Scientist: Which surface of the target, RNaseH, does this antibody Fv cover?

The target sequence is MSKQRTLTMRDRQVLAQRWEAGDGAVNIAVELGFSPAAIYQELKRGSTGELDQNKRLKYDPEKGQAVYQANLRNRGRRPAARK

The starting antibody is VH: EVQLVQSGPELKKPGASVKVSCKASGYTFTRHIINWVRQAPGQGLEWMGWIVPGTRKPTYADDFKGRFVFSLDTSVSTAYLQISSLKAEDTAVYYCERLAARYNWGQGTLVTVSS VL: DIQVTQSPSSLSASVGDRVTITCITSTDIDQAINWYQQKPGKVPKLLISGNDILEPGVPSRFSGSGSGTDFTLTISSLQPEDVATYYCLQLLKHSMTFGQGTKVEIK

Predicted structure:
């Protein structure tokens, strides 16, 4: 039984802290127990468009969560019925 | 300034062992995964695996399960790659890489295996 | 392990040309692909992460695109300093696979 967990707001807050501290997406993924793909997608969802002190796009965990919830409403039922 | 400084070149005979070191400075060593990548002369990059310094847990690519061992000494912020039973096809430059916001690469260690 | 096929193995183009390099993966990698540049005699440098995230300090002429199993690195206007070998790297889960590399030269 493998159930893919989704990022909680607590996970997003850890991501934001680690990203601001200069950590990489793969490193954060391994530590939080997510795939690198999941972390890259979340960074894109919560990107503010402004650079942080590490010259990377700053991540906002509240935006990440809001965009994720909005995407769930737009996607509806996943295509799992066709698989 | 973040630096990864690797040990010098090695000339070995088949069947011998080698231990490559990768000394890290300028950051908290236990915060970031150390990736190992090799490049045979004139060839492409090949991912060997990584080690998580905080847990000391290694992960190896399928082709590197066996003769290749990753280890750490956190007291001196150093990662190690040990290769046993060296073969001619192990001749390559071996890189350590810190997985972080800005990926940092060691300068590479040439290991030459020749009879 | 996930197979990655990178093409072409080499190319030669003129300054100003649009250059495209393709990586095809054996399975859907959920856009978890990075692109690296290795100039002659230098260590590799990350250009693009997560398919389309341009790394700090990388010129805007570099871009990544694609989805599913097909991914492309594009150099919109090739410059002399872009002479290098380029590699894609899949990192879907806790394993990685490099493509074979594409050597880019100036005519």
């Amino acid at each position: 039984m493998s159930k893919q967990r989704t990022l909680t707001m607590r996970d997003r807050q850890v991501l934001a802290q680690r990203w601001e501290a200069g950590d990489g997406a793969v490193n954060i993924a391994v530590e939080l127990g997510f795939s690198p793909a999941a972390i890259y997608q979340e960074l894109k969802r919560g990107s503010t468009g402004e650079l942080d002190q590490n010259k990377r796009l700053k991540y906002d965990p509240e935006k990440g969560q809001a965009v994720y919830q909005a995407n769930l409403r737009n996607r509806g039922r996943r295509p799992a019925a066709r698989k | 300034e973040v630096q990864l400084v690797q040990s010098g070149p090695e000339l070995k005979k088949p069947g011998a062992s080698v231990k490559v070191s990768c000394k890290a400075s300028g950051y908290t060593f236990t915060r970031h995964i150390i990736n190992w990548v090799r490049q045979a002369p004139g060839q492409g990059l090949e991912w060997m695996g990584w080690i998580v310094p905080g847990t000391r847990k290694p992960t190896y690519a399928d082709d590197f399960k066996g003769r290749f061992v990753f280890s750490l000494d956190t007291s001196v912020s150093t990662a190690y790659l040990q290769i046993s039973s060296l073969k001619a096809e192990d001749t390559a430059v071996y890189y350590c890489e810190r997985l972080a916001a800005r990926y940092n690469w060691g300068q590479g260690t040439l290991v030459t295996v020749s009879s | 392990d996930i197979q990655v096929t990178q093409s072409p193995s080499s190319l030669s183009a003129s300054v100003g040309d649009r250059v495209t390099i393709t990586c095809i993966t054996s399975t859907d990698i959920d856009q978890a692909i990075n692109w690296y540049q290795q100039k002659p005699g230098k260590v590799p440098k990350l250009l693009i992460s997560g398919n389309d995230i341009l790394e700090p300090g990388v010129p805007s002429r570099f871009s990544g695109s694609g989805s599913g199993t097909d991914f492309t690195l594009t150099i919109s206007s090739l410059q002399p300093e872009d002479v290098a070998t380029y590699y894609c790297l899949q990192l879907l889960k806790h394993s990685m696979t490099f493509g074979q590399g594409t050597k880019v030269e100036i005519k």

Colleague: It covers a patch of helices and loops, where target V26, V30, P36 and Y40 offer nonpolar surface alongside charged D23, K44, K55 and R56. Numbering is sequential along each chain. All structures and outcomes here are computed, so experiments might show something different.

Scientist: What does heavy-chain I33→S do? This CDR-H1 isoleucine rests against target N27 and V30.

Colleague: Predicted affinity decreases sharply. No reliable bound structure emerges, but serine probably offers too little nonpolar surface.

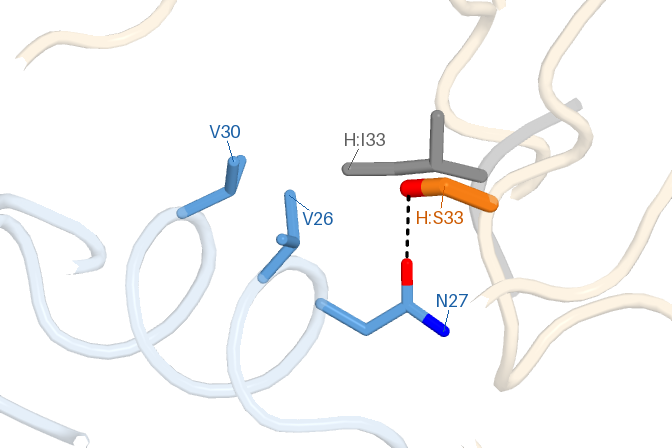
Heavy-chain I33→S is shown near target V26, N27 and V30, with the old side chain gray, the new one orange and target residues blue. Here and below, any dashes link polar atoms that lie close in one sampled model; the discussion ignores those that don't recur across predictions.

Scientist: How about heavy-chain L99→V with light-chain N34→Y? The CDR-H3 leucine contacts target V26, and the CDR-L1 asparagine grazes target Y40.

Colleague: That brings a large predicted loss. The mutant's placement is uncertain, and neither edit can be blamed alone.

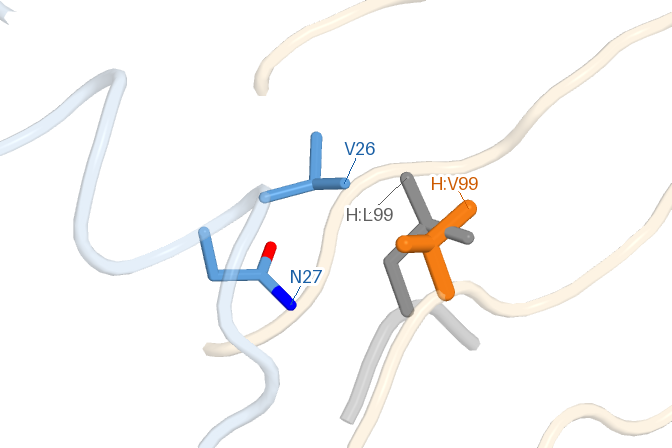
Heavy-chain L99→V is shown beside target V26 and N27.

Scientist: And heavy-chain R31→K with light-chain P56→K? The CDR-H1 arginine forms a salt bridge with target D23, close to positively charged target R18. The CDR-L2 proline lies against target K55 and R56.

Colleague: The modelled interaction gets weaker. The salt bridge and the packing against target R56 both disappear, and either could matter.

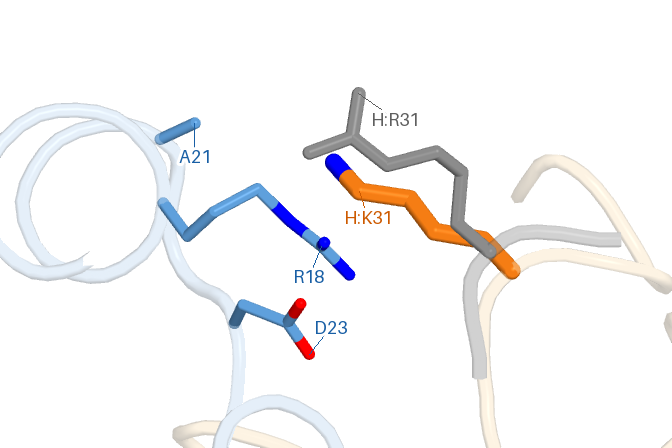
Heavy-chain R31→K is shown with target R18, A21 and D23.

Scientist: What about light-chain D52→P and L92→V? The CDR-L2 aspartate pairs with target K44, while the CDR-L3 leucine brushes target S35, P36 and A37.

Colleague: The predicted loss is large. The salt bridge goes, as do light-chain G50's hydrogen bond to target K44 and light-chain S49's contact with target Y40. Proline may distort CDR-L2, though valine could contribute too.

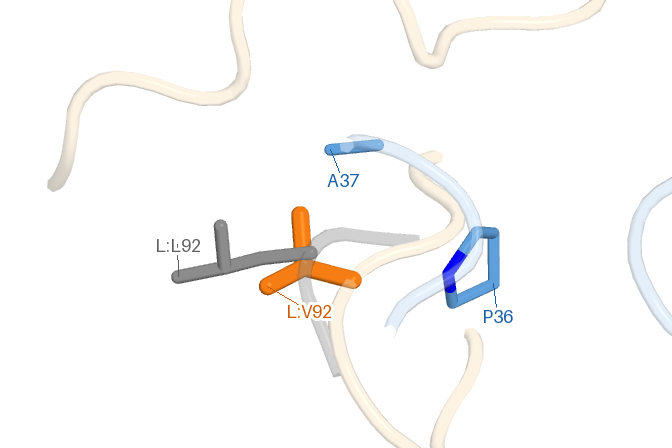
Light-chain L92→V is shown beside target P36 and A37.

Scientist: Suppose heavy-chain R31→S comes with heavy-chain Y103→P. The arginine pairs with target D23, and the CDR-H3 tyrosine skims target Y40.

Colleague: Predicted affinity decreases greatly, leaving no dependable structure. Serine cannot form the salt bridge and proline restricts the backbone, but their effects cannot be separated.

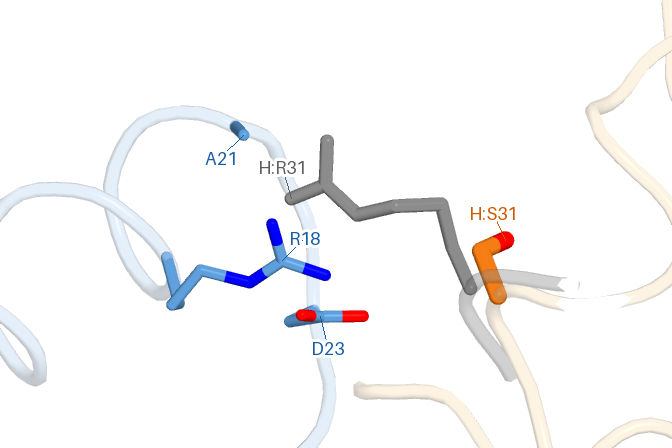
Heavy-chain R31→S is shown with target R18, A21 and D23.

Scientist: What follows from heavy-chain A100→M? This CDR-H3 alanine lightly touches target G22, D23 and G24.

Colleague: A predicted loss. Methionine makes only glancing contacts, and neighbouring heavy-chain A101 loses its backbone hydrogen bond with target G22. The extra bulk may displace the loop.

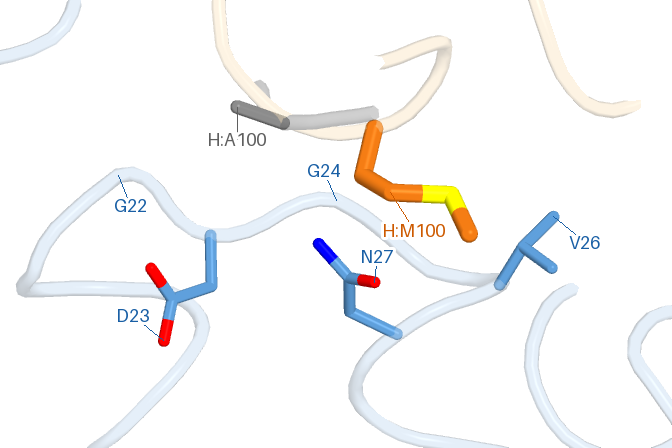
Heavy-chain A100→M is shown near target G22, D23, G24 and N27.

Scientist: How do light-chain I53→F and M96→F fare together? The CDR-L2 isoleucine contacts target K44, and the CDR-L3 methionine contacts target V26.

Colleague: The modelled interaction gets stronger, and this mutant becomes the parent sequence. Light-chain F53 reaches target Y40, L43, K44 and L57, while light-chain F96 stays against target V26. The aromatic rings plausibly bury more nonpolar surface, though this comparison cannot divide the credit.

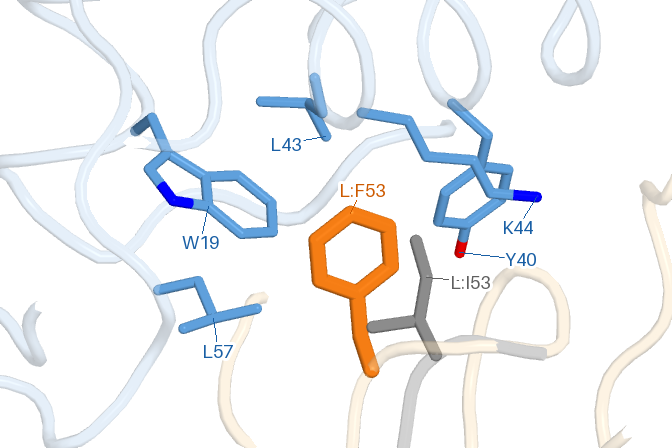
Light-chain I53→F is shown among target W19, Y40, L43, K44 and L57.

Scientist: What about heavy-chain L99→F? The leucine touches target V26 and has a backbone hydrogen bond to target N27.

Colleague: Predicted affinity decreases steeply. Both contacts persist, so they do not explain it. The ring may fit this space poorly.

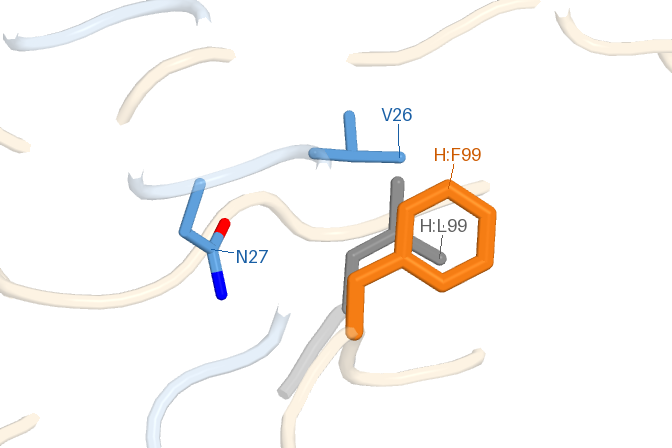
Heavy-chain L99→F is shown beside target V26 and N27.

Scientist: And heavy-chain I33→H with light-chain N34→R? The isoleucine sits against target V30, and the asparagine just reaches target Y40.

Colleague: The modelled interaction gets much weaker, with no trustworthy bound arrangement. Either polar histidine or charged arginine could be costly to bury.

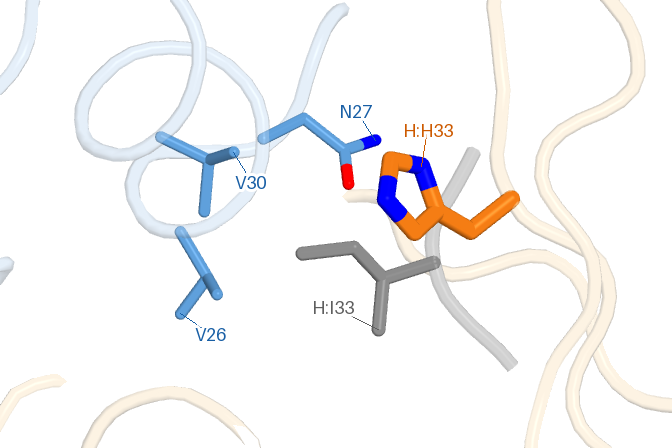
Heavy-chain I33→H is shown with target V26, N27 and V30.

Scientist: Light-chain F96→M restores methionine where the ring meets target V26. What happens?

Colleague: Predicted affinity decreases. Methionine only brushes that valine. Since light-chain F53 stays, this isolates a benefit from light-chain F96, probably closer packing.

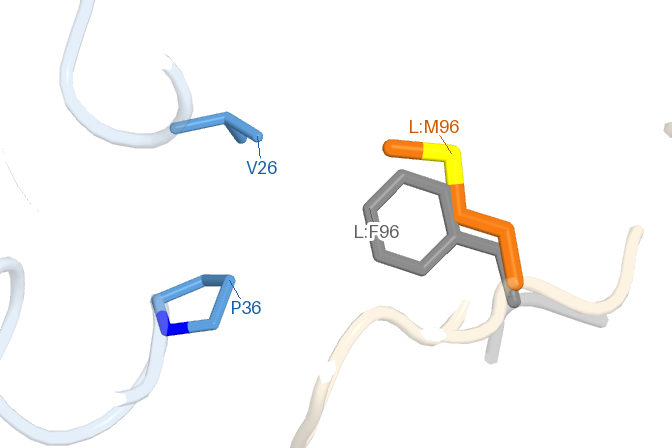
Light-chain F96→M is shown near target V26 and P36.

Scientist: What does light-chain P56→D do to the proline's site against target K55 and R56?

Colleague: It gives a large predicted loss. Despite its complementary charge, aspartate keeps only the contact with target K55, just as lysine does. Proline's shape or rigidity seems to count for more than charge.

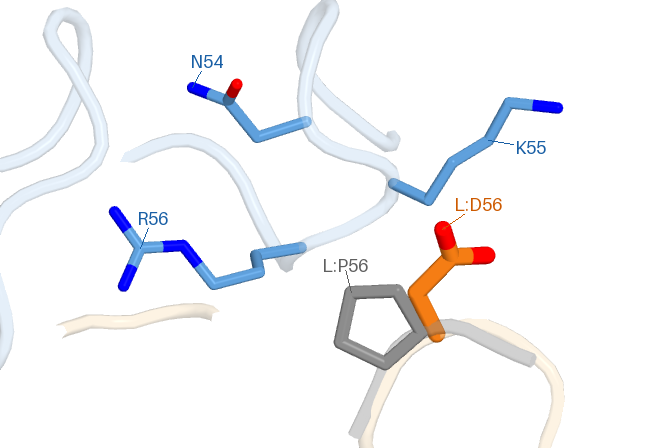
Light-chain P56→D is shown beside target N54, K55 and R56.

Scientist: And light-chain L91→I, where the CDR-L3 leucine spans target P36 and Y40?

Colleague: The modelled interaction weakens. Isoleucine retains target Y40 but loses target P36, suggesting that branching matters even at equal size.

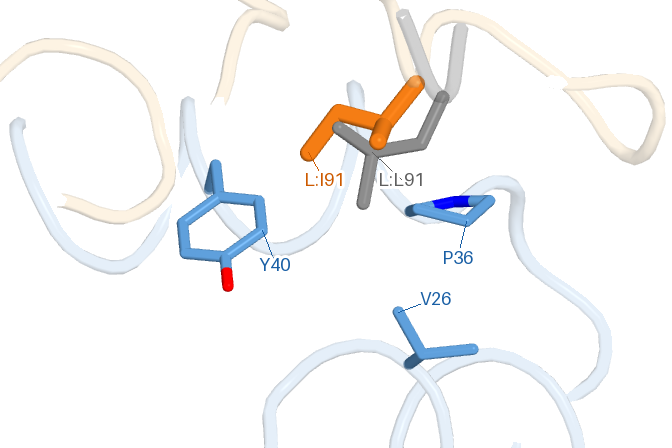
Light-chain L91→I is shown with target V26, P36 and Y40.

Scientist: How about heavy-chain A101→Q? This CDR-H3 alanine contacts target G22, D23 and R56, with a backbone hydrogen bond to the glycine.

Colleague: Predicted affinity is essentially unchanged, so the parent sequence keeps alanine. Glutamine preserves that bond and adds one to target N54's backbone. The cost of immobilizing a flexible polar side chain may offset it.

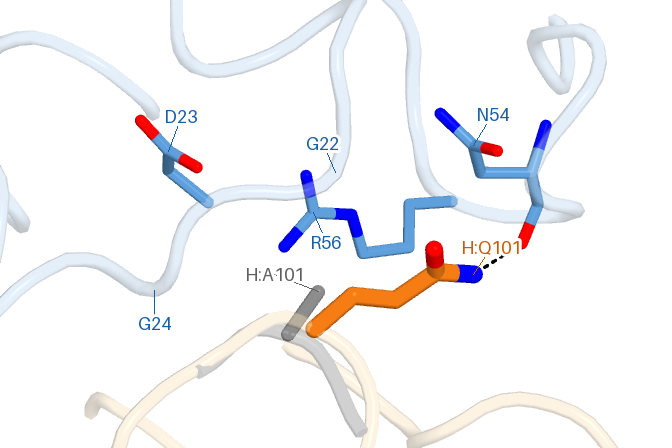
Heavy-chain A101→Q is shown near target G22, D23, N54 and R56.

Scientist: What comes of heavy-chain I33→T? The isoleucine lies against target V30, and its backbone hydrogen-bonds to target N27.

Colleague: The modelled interaction gets far weaker. Threonine keeps the backbone bond but loses the contact with target V30, and heavy-chain W50 no longer rests against target V26. As with serine and histidine, a polar side chain seems poorly suited to this nonpolar patch.

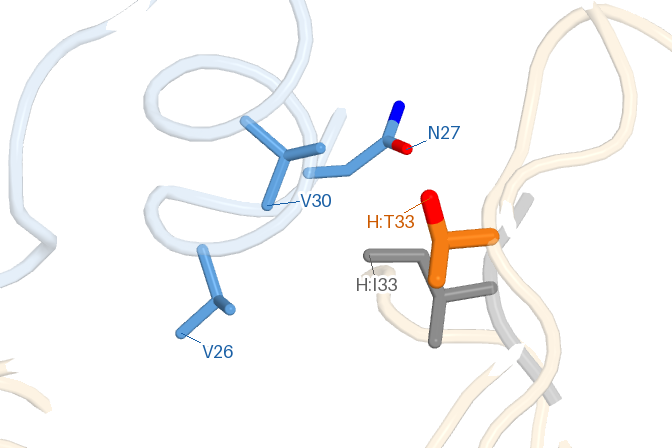
Heavy-chain I33→T is shown near target V26, N27 and V30.

Scientist: What about light-chain N51→D, whose CDR-L2 asparagine grazes target K44?

Colleague: That is a predicted gain, and the edit joins the parent sequence. Aspartate still only grazes the lysine, though charge attraction may help at a distance. Elsewhere, light-chain K93 gains contacts with target G33 and F34, while heavy-chain W50 loses its packing against target V26. With several contacts shifting, the cause is uncertain.

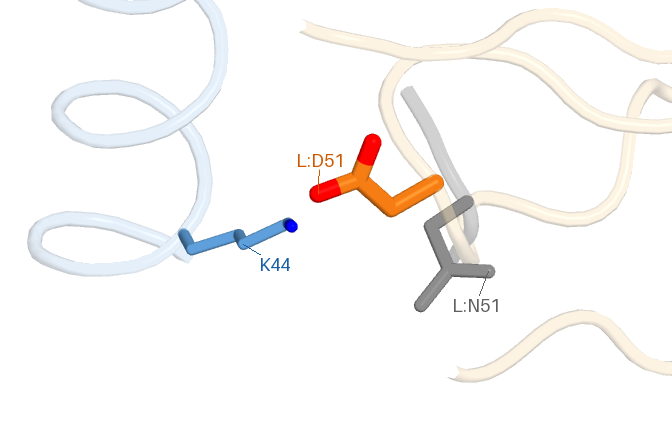
Light-chain N51→D is shown beside target K44.

Scientist: Which design comes out best overall?

Colleague: The one carrying light-chain N51→D, I53→F and M96→F, a large predicted gain over the start.

Its sequence is VH: EVQLVQSGPELKKPGASVKVSCKASGYTFTRHIINWVRQAPGQGLEWMGWIVPGTRKPTYADDFKGRFVFSLDTSVSTAYLQISSLKAEDTAVYYCERLAARYNWGQGTLVTVSS VL: DIQVTQSPSSLSASVGDRVTITCITSTDIDQAINWYQQKPGKVPKLLISGDDFLEPGVPSRFSGSGSGTDFTLTISSLQPEDVATYYCLQLLKHSFTFGQGTKVEIK

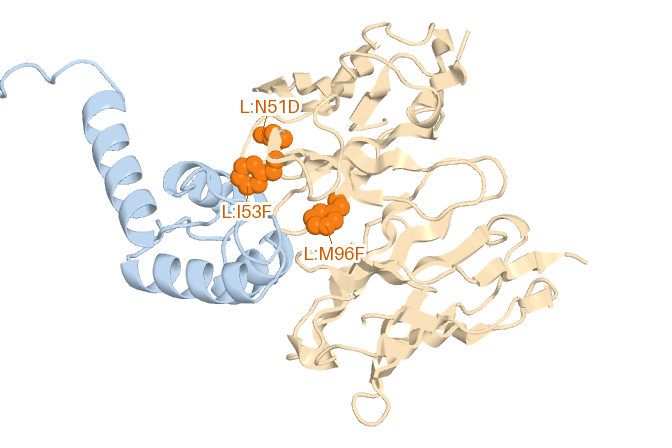
The whole complex is shown with the target pale blue, the antibody pale orange, and the side chains from light-chain N51→D, I53→F and M96→F as orange spheres.

Scientist: So what does this target want from a binder?

Colleague: The predictions favor closely fitted nonpolar side chains over target V26, V30 and P36: heavy-chain I33 and L99, and light-chain L91 and F96. Around target Y40 and K44, they favor a CDR-L2 with acidic light-chain D51 and D52 beside aromatic F53, although of those three only D51's benefit is isolated. They also favor light-chain P56 against target K55 and R56, and a small heavy-chain A100 next to the backbone bond with target G22.

They disfavor polar replacements for heavy-chain I33, extra bulk at heavy-chain 99 or 100, altered branching at light-chain 91, and trading light-chain P56 for a charge simply because the target nearby is charged.